The target is a PadR N-terminal domain-containing transcription regulator from Eubacteriales.

Target sequence: MESRFAQQLKKGVLDMVVLRLICERDTYGYELLQELEKKGESFFRLKEGTLYPVLYRLEDNGLIRASWKTGEGRVSPKKYYQITEDGKRVLEEYQEIWERFSACVDRLCGEEGK

Starting nanobody, numbered sequentially along the chain: EVQLVESGGRLVRTGGSLRLSCAASGLISSDDYDSWFRQAPGKEREVVADILVAGGYTWHADFVKGRFTISRDNAKNTVYLQMNSLKPEDTAVYYCARNRMYSDKTKSHWGQGTQVTVSS

Here is the predicted structure of the unmutated complex.
């Protein structure tokens, strides 16, 4: 069972991490989930229904946009996400805040520097 | 397996309203999302709206924002498309589909479609 502390940390940064992965390339939900698990070394194994609310929120805020690509035959189009110019700007802001925040936490917790 | 049946399409006048239904049978997963598509003669299919089956989150294409609203009744496993202020450009066959987020192995499922015709 994941600790409440770990859950809150994940919740606090998930929008930034998802936005970053979409910035690296256009992607769709399943592929994005696989990248989170792979790069997150199991820390970002998401519960069912967690990723889509993040994607919908980012879309609603204008940070990403959706497009559909047709699959083979009669397969439904897949919903792909692409970062917007506003999304790139917000991502840079988020990463700057995270760097500053993490440095402050390290200092307060008694670790020297960064 | 999921089976989808669309209904509610008919002839309506410009400015009118219509509600489409898509009844689904089979298993529900919280990572599913339902979509409404449409296709007019000689045009490519386009996505009109989608909704997360777990609830709370919807998306609508710009060309229908403010006029169409997607919704679900989870007890009936049914997704709806409320269409207001209809225009002749909305004339098309409307389809629903269900997709899964967390599995590449589950293919999308389609309904058979329902015809909407908007007269001048």
């Amino acid at each position: 069972m994941e600790s409440r502390f770990a859950q809150q940390l994940k919740k606090g940064v998930l929008d930034m991490v998802v936005l970053r992965l979409i910035c690296e390339r256009d992607t769709y939900g399943y592929e994005l989930l696989q990248e989170l698990e792979k790069k997150g070394e199991s820390f970002f194994r998401l519960k069912e229904g967690t990723l889509y609310p993040v994607l919908y929120r980012l879309e609603d805020n204008g940070l990403i946009r959706a497009s559909w690509k047709t699959g083979e035959g009669r397969v439904s189009p897949k919903k792909y996400y692409q970062i917007t110019e506003d999304g790139k700007r917000v991502l840079e802001e988020y990463q700057e805040i995270w760097e500053r925040f993490s440095a402050c936490v390290d200092r307060l917790c008694g670790e020297e520097g960064k | 397996e999921v089976q989808l049946v669309e209904s509610g399409g008919r002839l309506v006048r410009t400015g009118g309203s219509l509600r489409l239904s898509c009844a689904a049978s089979g298993l529900i997963s919280s990572d599913d999302y339902d979509s409404w598509f449409r296709q007019a003669p000689g045009k490519e299919r386009e996505v009109v709206a989608d909704i997360l089956v777990a609830g709370g989150y919807t998306w609508h294409a710009d060309f229908v924002k403010g006029r169409f609203t997607i919704s679900r009744d989870n007890a009936k496993n049914t997704v709806y498309l409320q269409m207001n202020s209809l225009k002749p450009e909305d004339t098309a066959v409307y389809y629903c589909a269900r997709n899964r987020m967390y599995s590449d192995k589950t293919k999308s499922h389609w309904g058979q479609g329902t015809q909407v015709t908007v007269s001048s």

All structures and outcomes here come from computed predictions of the interface, and none is measured.

## Mutant 1

Y33A+M101W+Y102W shrinks one CDR1 side chain and enlarges two in CDR3. Binder Tyr33 and Met101 rest on target Tyr52, while binder Tyr102 contacts target Leu33, Glu48 and Leu51 and hydrogen-bonds to the Gly49 backbone. Predicted affinity is much lower, so the starting design remains the baseline. No reliable pose emerges; two adjacent tryptophans may be too bulky, although their effect is not isolated.

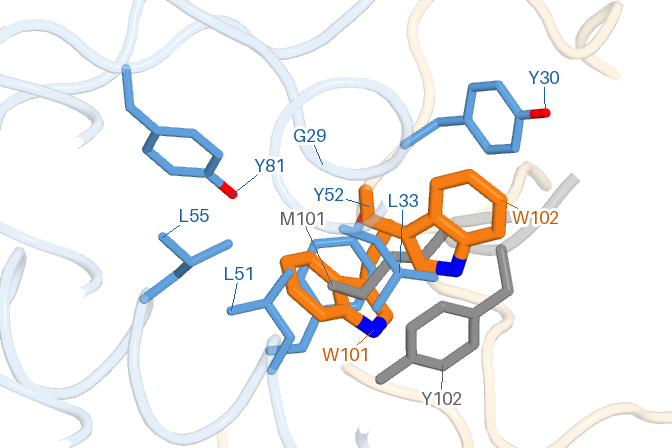
Y102W and M101W are overlaid on the baseline pose near target Leu33, Leu51 and Tyr52, with old side chains gray, new ones orange and target residues blue. These views use one predicted model apiece and draw its polar contacts as dashes; the text follows the consensus of the predictions, so the two can differ.

## Mutant 2

Y57P replaces a CDR2 tyrosine that lies against target Pro53 and Tyr56. The mutant is a poorer predicted binder. Its placement is uncertain, possibly because this interface depends on the aromatic contact that proline removes.

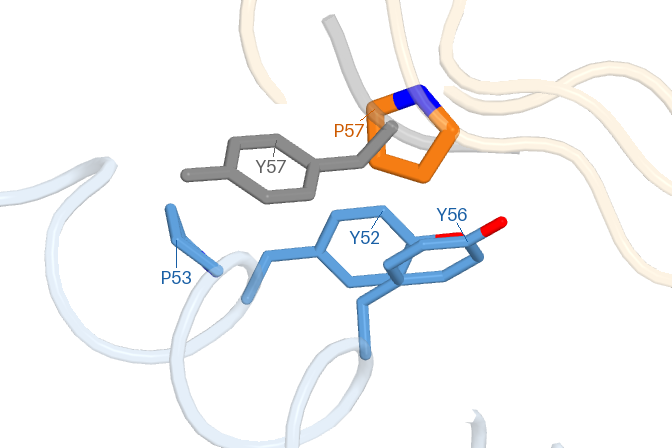
Y57P is shown beside target Tyr52, Pro53 and Tyr56.

## Mutant 3

In S30D+Y33S+L52R, the outgoing Ser30 grazes target Glu48, while binder Tyr33 and Leu52 both contact target Tyr52. The predicted effect is positive, and all three replacements enter the baseline.

Binder Arg52 keeps the packing against target Tyr52 and adds a hydrogen bond to it, as its long chain and polar tip allow. Binder Asp30 and Ser33 make no persistent contact, but Asp31 gains a hydrogen bond to the target's Gly49 backbone. These gains may outweigh the polar contacts lost, including the salt bridge from binder Asp50 to target Lys79.

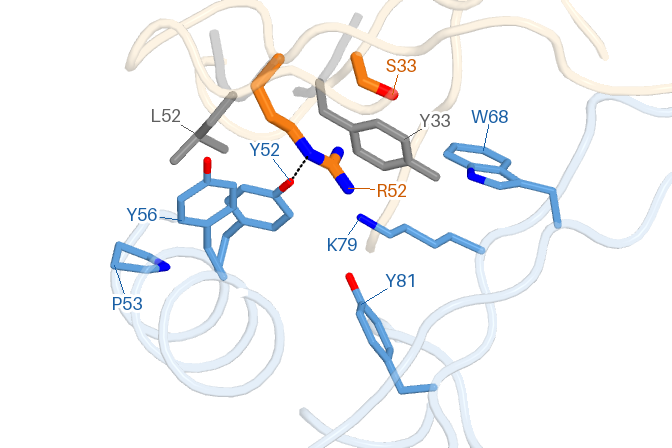
L52R and Y33S appear with target Tyr52, Tyr56, Trp68 and Lys79.

## Mutant 4

Y57P is applied to the new baseline, where binder Tyr57 touches target Tyr52 and Tyr56. The replacement is predicted to be damaging. No dependable pose results, which suggests that the ring still helps to seat this version of the binder.

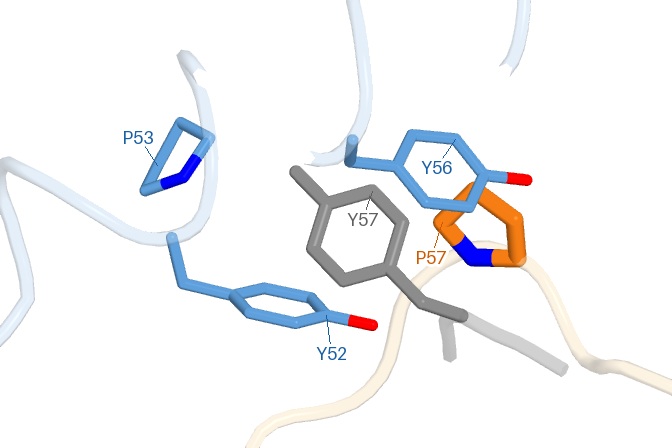
Y57P is superimposed on the baseline pose beside target Tyr52, Pro53 and Tyr56.

## Mutant 5

D50A+Y102F+S108R spans three patches. Binder Asp50 contacts target Trp68, and binder Tyr102 contacts target Glu48 and Leu51. Binder Ser108 touches target Ser76 and shares a backbone hydrogen bond with target Arg74. The combination is predicted to be very harmful. With no trustworthy pose, the loss cannot be assigned to the removed carboxylate, the removed hydroxyl or the added positive charge.

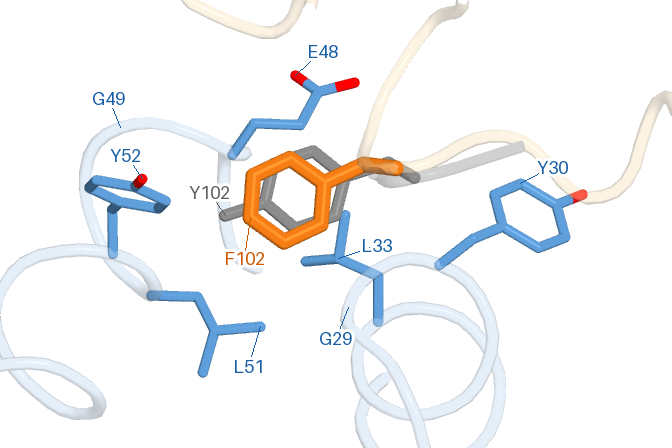
Y102F is shown among target Leu33, Glu48, Leu51 and Tyr52.

## Mutant 6

D104N neutralizes a CDR3 aspartate that hydrogen-bonds to target Tyr28 and lies against Tyr30. Predicted affinity is far lower, and the binder has no settled placement. An amide accepts hydrogen bonds less strongly than a carboxylate, so this baseline may rely on the bond to target Tyr28.

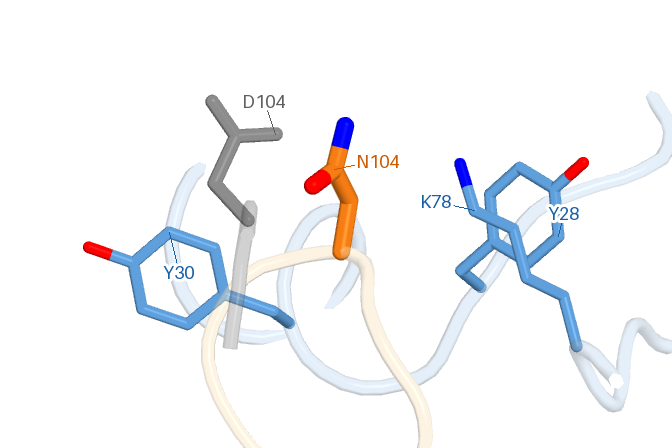
D104N appears with target Tyr28, Tyr30 and Lys78.

## Mutant 7

R98Q+N99M+Y102I lies entirely in CDR3. Binder Arg98 and Asn99 brush target Ser76, the latter also Trp68 and Pro77, while binder Tyr102 sits against target Glu48 and Leu51. This is a much poorer predicted binder, with an unresolved pose. Branched isoleucine may substitute badly for a flat ring, though the other replacements could contribute.

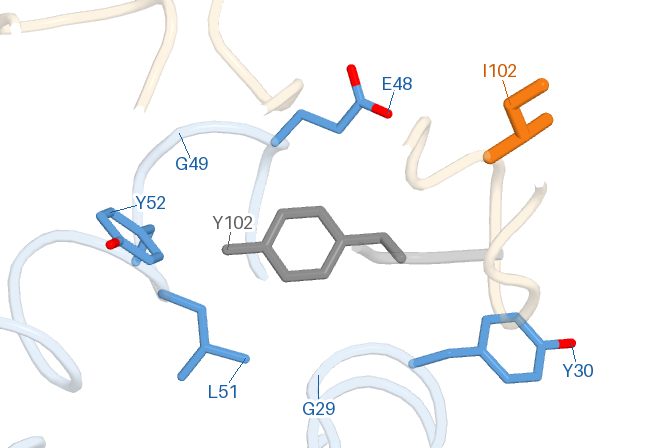
Y102I is overlaid on the baseline pose near target Glu48, Leu51 and Tyr52.

## Mutant 8

N99I+Y102F+D104N makes CDR3 less polar. Binder Asn99 lightly touches target Trp68, Ser76 and Pro77; binder Tyr102 contacts target Glu48 and Leu51; and binder Asp104 engages target Tyr28 and Tyr30. The set is predicted to be advantageous and is carried forward.

Binder Ile99 packs against target Pro77, and binder Asn104 hydrogen-bonds to target Tyr30. Binder Phe102 nestles among target Gly29, Leu33, Glu48, Leu51, Tyr52 and Leu55, a leucine-rich pocket that plausibly suits a ring without a hydroxyl. Yet Y102F also occurs in mutant 5, and D104N alone is predicted to be very harmful, so the benefit appears to depend on the combination.

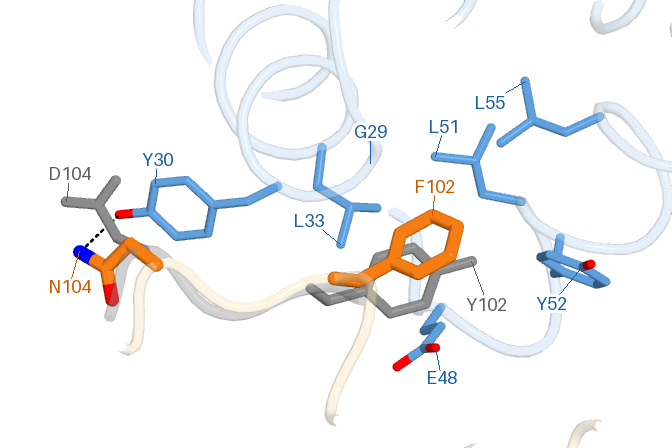
Y102F and D104N are shown with target Tyr30, Leu33, Leu51 and Leu55.

## Mutant 9

In S35T+K107S+S108T, the original Ser35 grazes target Trp68 and binder Lys107 lies along target Arg74. Binder Ser108 hydrogen-bonds to target Ser76 and the Arg74 backbone. The predicted effect is negative.

Binder Thr35 gains packing with target Trp68, but binder Ser107 only brushes target Ser76. Binder Thr108 now pairs with the backbone of that serine, while binder Thr106 loses this pairing and Asn104 loses its hydrogen bond to target Tyr30. A shift in CDR3's alignment may explain the cost.

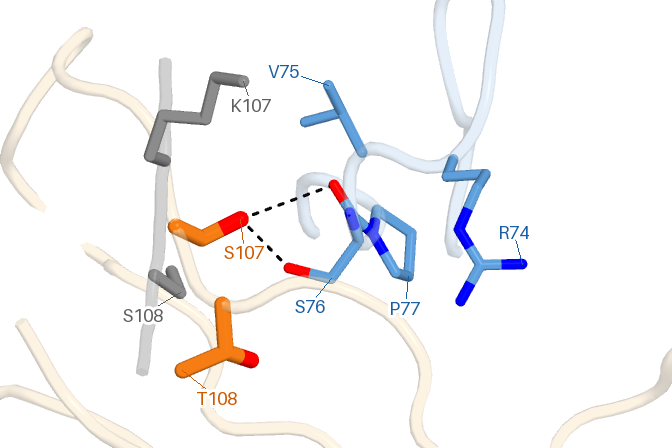
S108T and K107S appear beside target Arg74, Val75, Ser76 and Pro77.

## Mutant 10

D50A+Y57F+S103I removes three polar groups. Binder Asp50 meets target Trp68, binder Tyr57 covers target Tyr52, Pro53 and Tyr56, and binder Ser103 skims target Tyr28 and Tyr30. Predicted affinity is much lower, with no credible pose. D50A is shared with mutant 5, making it a suspect, but it is never tested alone.

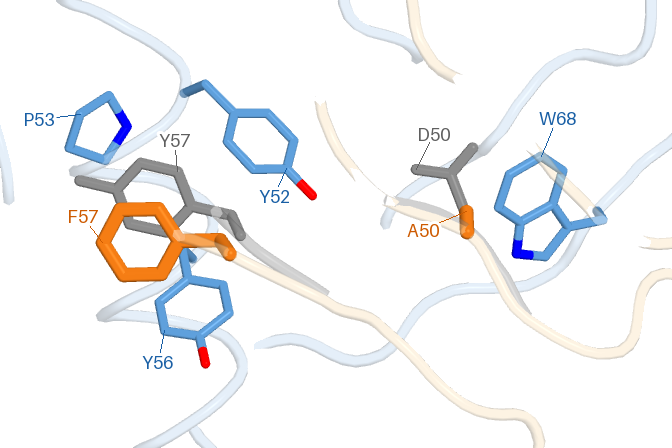
Y57F and D50A are placed on the baseline pose near target Tyr52, Tyr56 and Trp68.

## Mutant 11

F102K+K105Y+S108Q replaces the phenylalanine in the target's leucine-rich pocket, a lysine grazing target Ser76 and Lys78, and the serine bonded to target Arg74 and Ser76. The predicted effect is strongly negative. The new contacts cannot be established, but burying a charged lysine among leucines is a likely penalty.

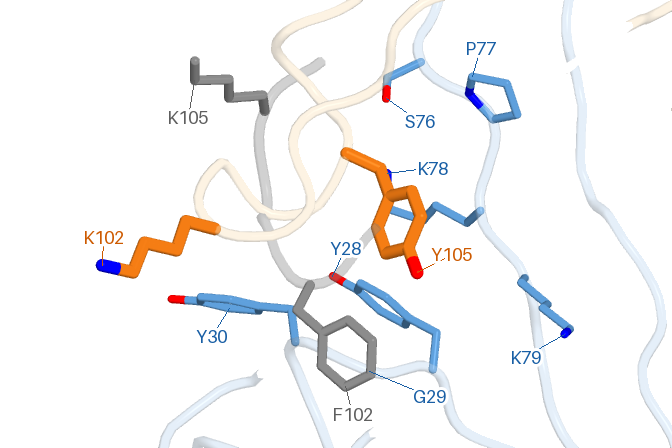
F102K and K105Y are overlaid on the baseline pose near target Gly29, Tyr30, Ser76 and Lys78.

## Mutant 12

Y57W+S103R+K107V changes the tyrosine on target Tyr52, Pro53 and Tyr56, the serine near target Tyr28 and Tyr30, and the lysine on target Arg74. The mutant is a far poorer predicted binder. The larger tryptophan and arginine might crowd the interface, but there is no reliable pose to support an explanation.

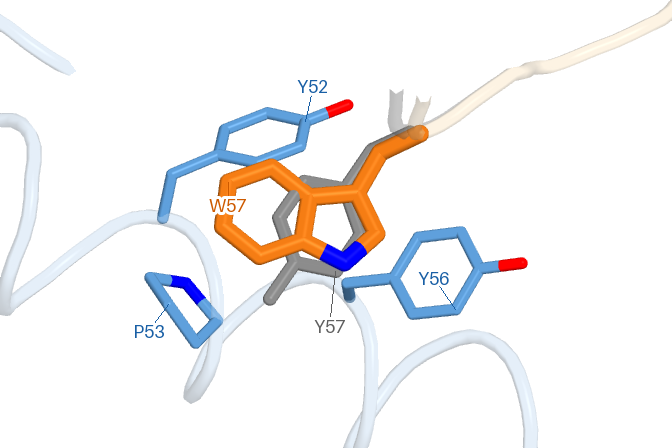
Y57W is superimposed on the baseline pose with target Tyr52, Pro53 and Tyr56.

## Mutant 13

R52L+F102Y+T106Q restores two starting residues and lengthens a third side chain. Binder Arg52 contacts target Tyr52, binder Phe102 fills the pocket, and binder Thr106 pairs with the backbone of target Ser76. These replacements are predicted to be highly damaging.

The pose shifts. Binder Leu52 contacts target Tyr52 and Tyr56, and binder Gln106 still bonds to target Ser76. Binder Tyr102 hydrogen-bonds to the target's Tyr52 backbone but no longer packs with Gly29, Leu51 or Leu55, suggesting that its hydroxyl hinders a full fit. The salt bridge from binder Asp50 to target Lys79 returns without compensating.

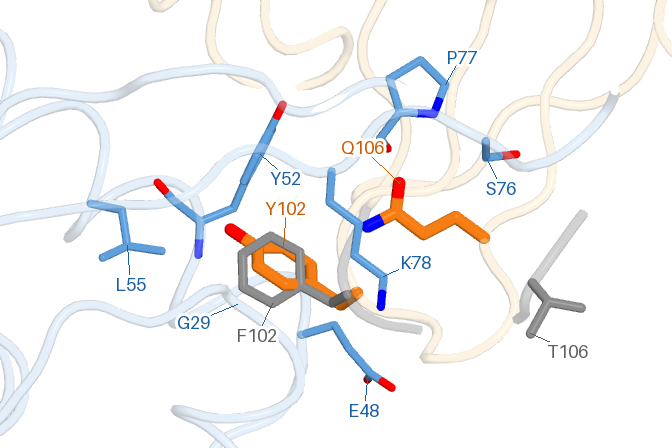
F102Y and T106Q are shown with target Glu48, Tyr52, Leu55 and Ser76.

## Mutant 14

Y57P is now made in the mutant 8 baseline, where binder Tyr57 rests on target Tyr52, Pro53 and Tyr56. The replacement is predicted to be helpful and joins the baseline.

Binder Pro57 contacts target Asp60. Binder Asp30 and Asp31 take over from Arg52 in packing against target Tyr52, and the Asp31 backbone hydrogen-bonds to target Tyr56. Only the three CDR3 replacements distinguish this design from mutant 4, so they may anchor the binder well enough for its other loops to rearrange.

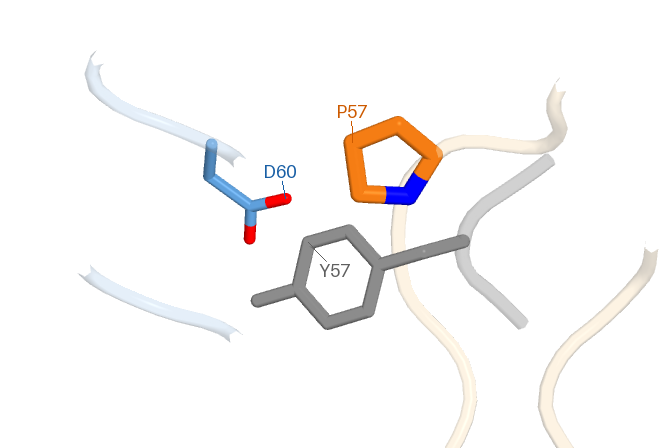
Y57P appears beside target Asp60, with the previous binder overlaid on the new pose.

## Mutant 15

M101D+S103W+N104Q alters the neighbors of binder Phe102. Binder Met101 lies against target Tyr52, Leu55 and Tyr56 and forms backbone hydrogen bonds with Gly29 and Tyr30. Binder Ser103 skims target Tyr28, Tyr30 and Lys78, and binder Asn104 bonds to target Tyr30. Predicted affinity is far lower, and the pose is undetermined. A short, charged aspartate probably suits methionine's hydrophobic site poorly, although all three replacements may matter.

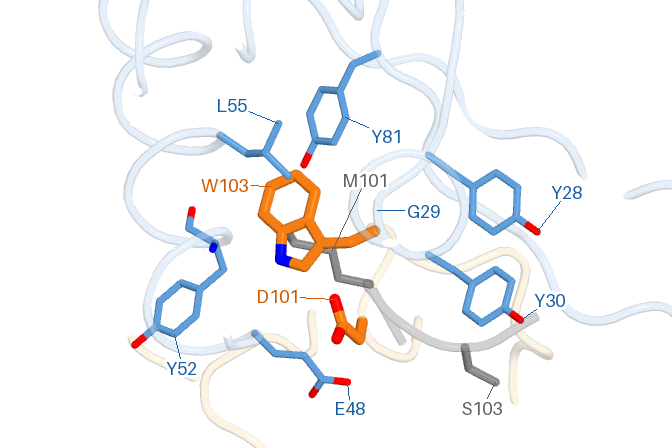
M101D and S103W are placed on the baseline pose near target Tyr28, Tyr30, Tyr52 and Leu55.

## Mutant 16

M101S+F102S+S103W exchanges the methionine on target Tyr52, Leu55 and Tyr56, the phenylalanine in the adjoining pocket, and the serine near target Tyr28 and Tyr30. The result is a much poorer predicted binder, without a convincing pose. Two small serines presumably leave the hydrophobic surface unfilled, and the tryptophan shared with mutant 15 may add crowding.

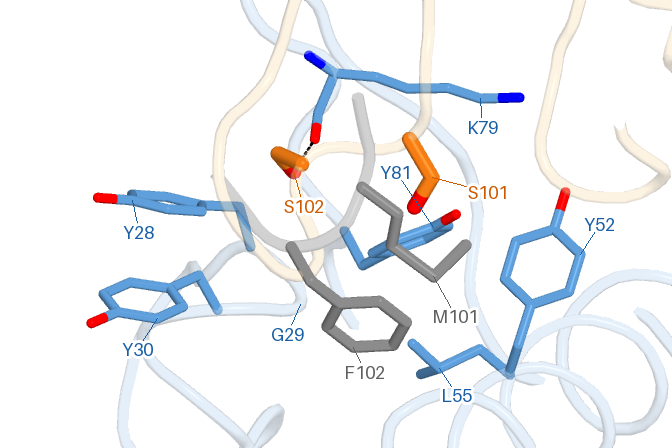
F102S and M101S are shown with target Gly29, Tyr30, Tyr52 and Leu55.

## Final design and target preferences

Mutant 14 is the best design overall, carrying S30D+Y33S+L52R+Y57P+N99I+Y102F+D104N. Its predicted affinity is far higher than that of the starting nanobody, and its interface is modelled with moderate confidence.

Final sequence: EVQLVESGGRLVRTGGSLRLSCAASGLISDDDSDSWFRQAPGKEREVVADIRVAGGPTWHADFVKGRFTISRDNAKNTVYLQMNSLKPEDTAVYYCARIRMFSNKTKSHWGQGTQVTVSS

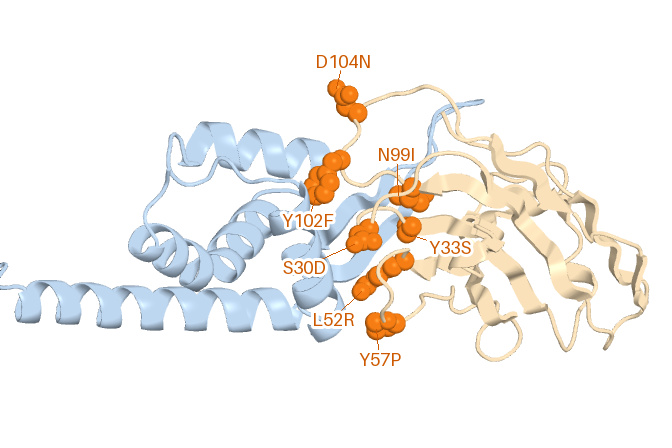
The final complex is shown with the target pale blue, the binder pale orange and the side chains that differ from the start as orange spheres.

The predictions favor a hydrophobic CDR3 anchor against the target's helices. Binder Phe102 fills the pocket around target Leu33 and Leu51, while binder Met101 covers target Tyr52, Leu55 and Tyr56. In this setting, a small amide at binder position 104 supplies a hydrogen bond to target Tyr30.

A second patch, around target Trp68 and Pro77, takes nonpolar and aromatic side chains from binder Phe37, Val47, Trp59, Ile99 and Trp110. Binder residues 106 to 109 hold the target's Arg74 to Ser76 loop through largely backbone hydrogen bonds, with serine retained at binder position 108. In CDR2, a positive Arg52 forms salt bridges with target Glu59 and Asp60, while in CDR1, Asp30 and Asp31 lie against target Tyr52.

The predictions disfavor combinations that put charged or small polar residues at binder positions 101 and 102, enlarge Ser103, or replace Asp50 or Ser108, although none of these effects is isolated. Binder Pro57 and Asn104 are favored only alongside Ile99 and Phe102, so a replacement predicted to be harmful in one baseline can merit another test once the rest of the interface has changed.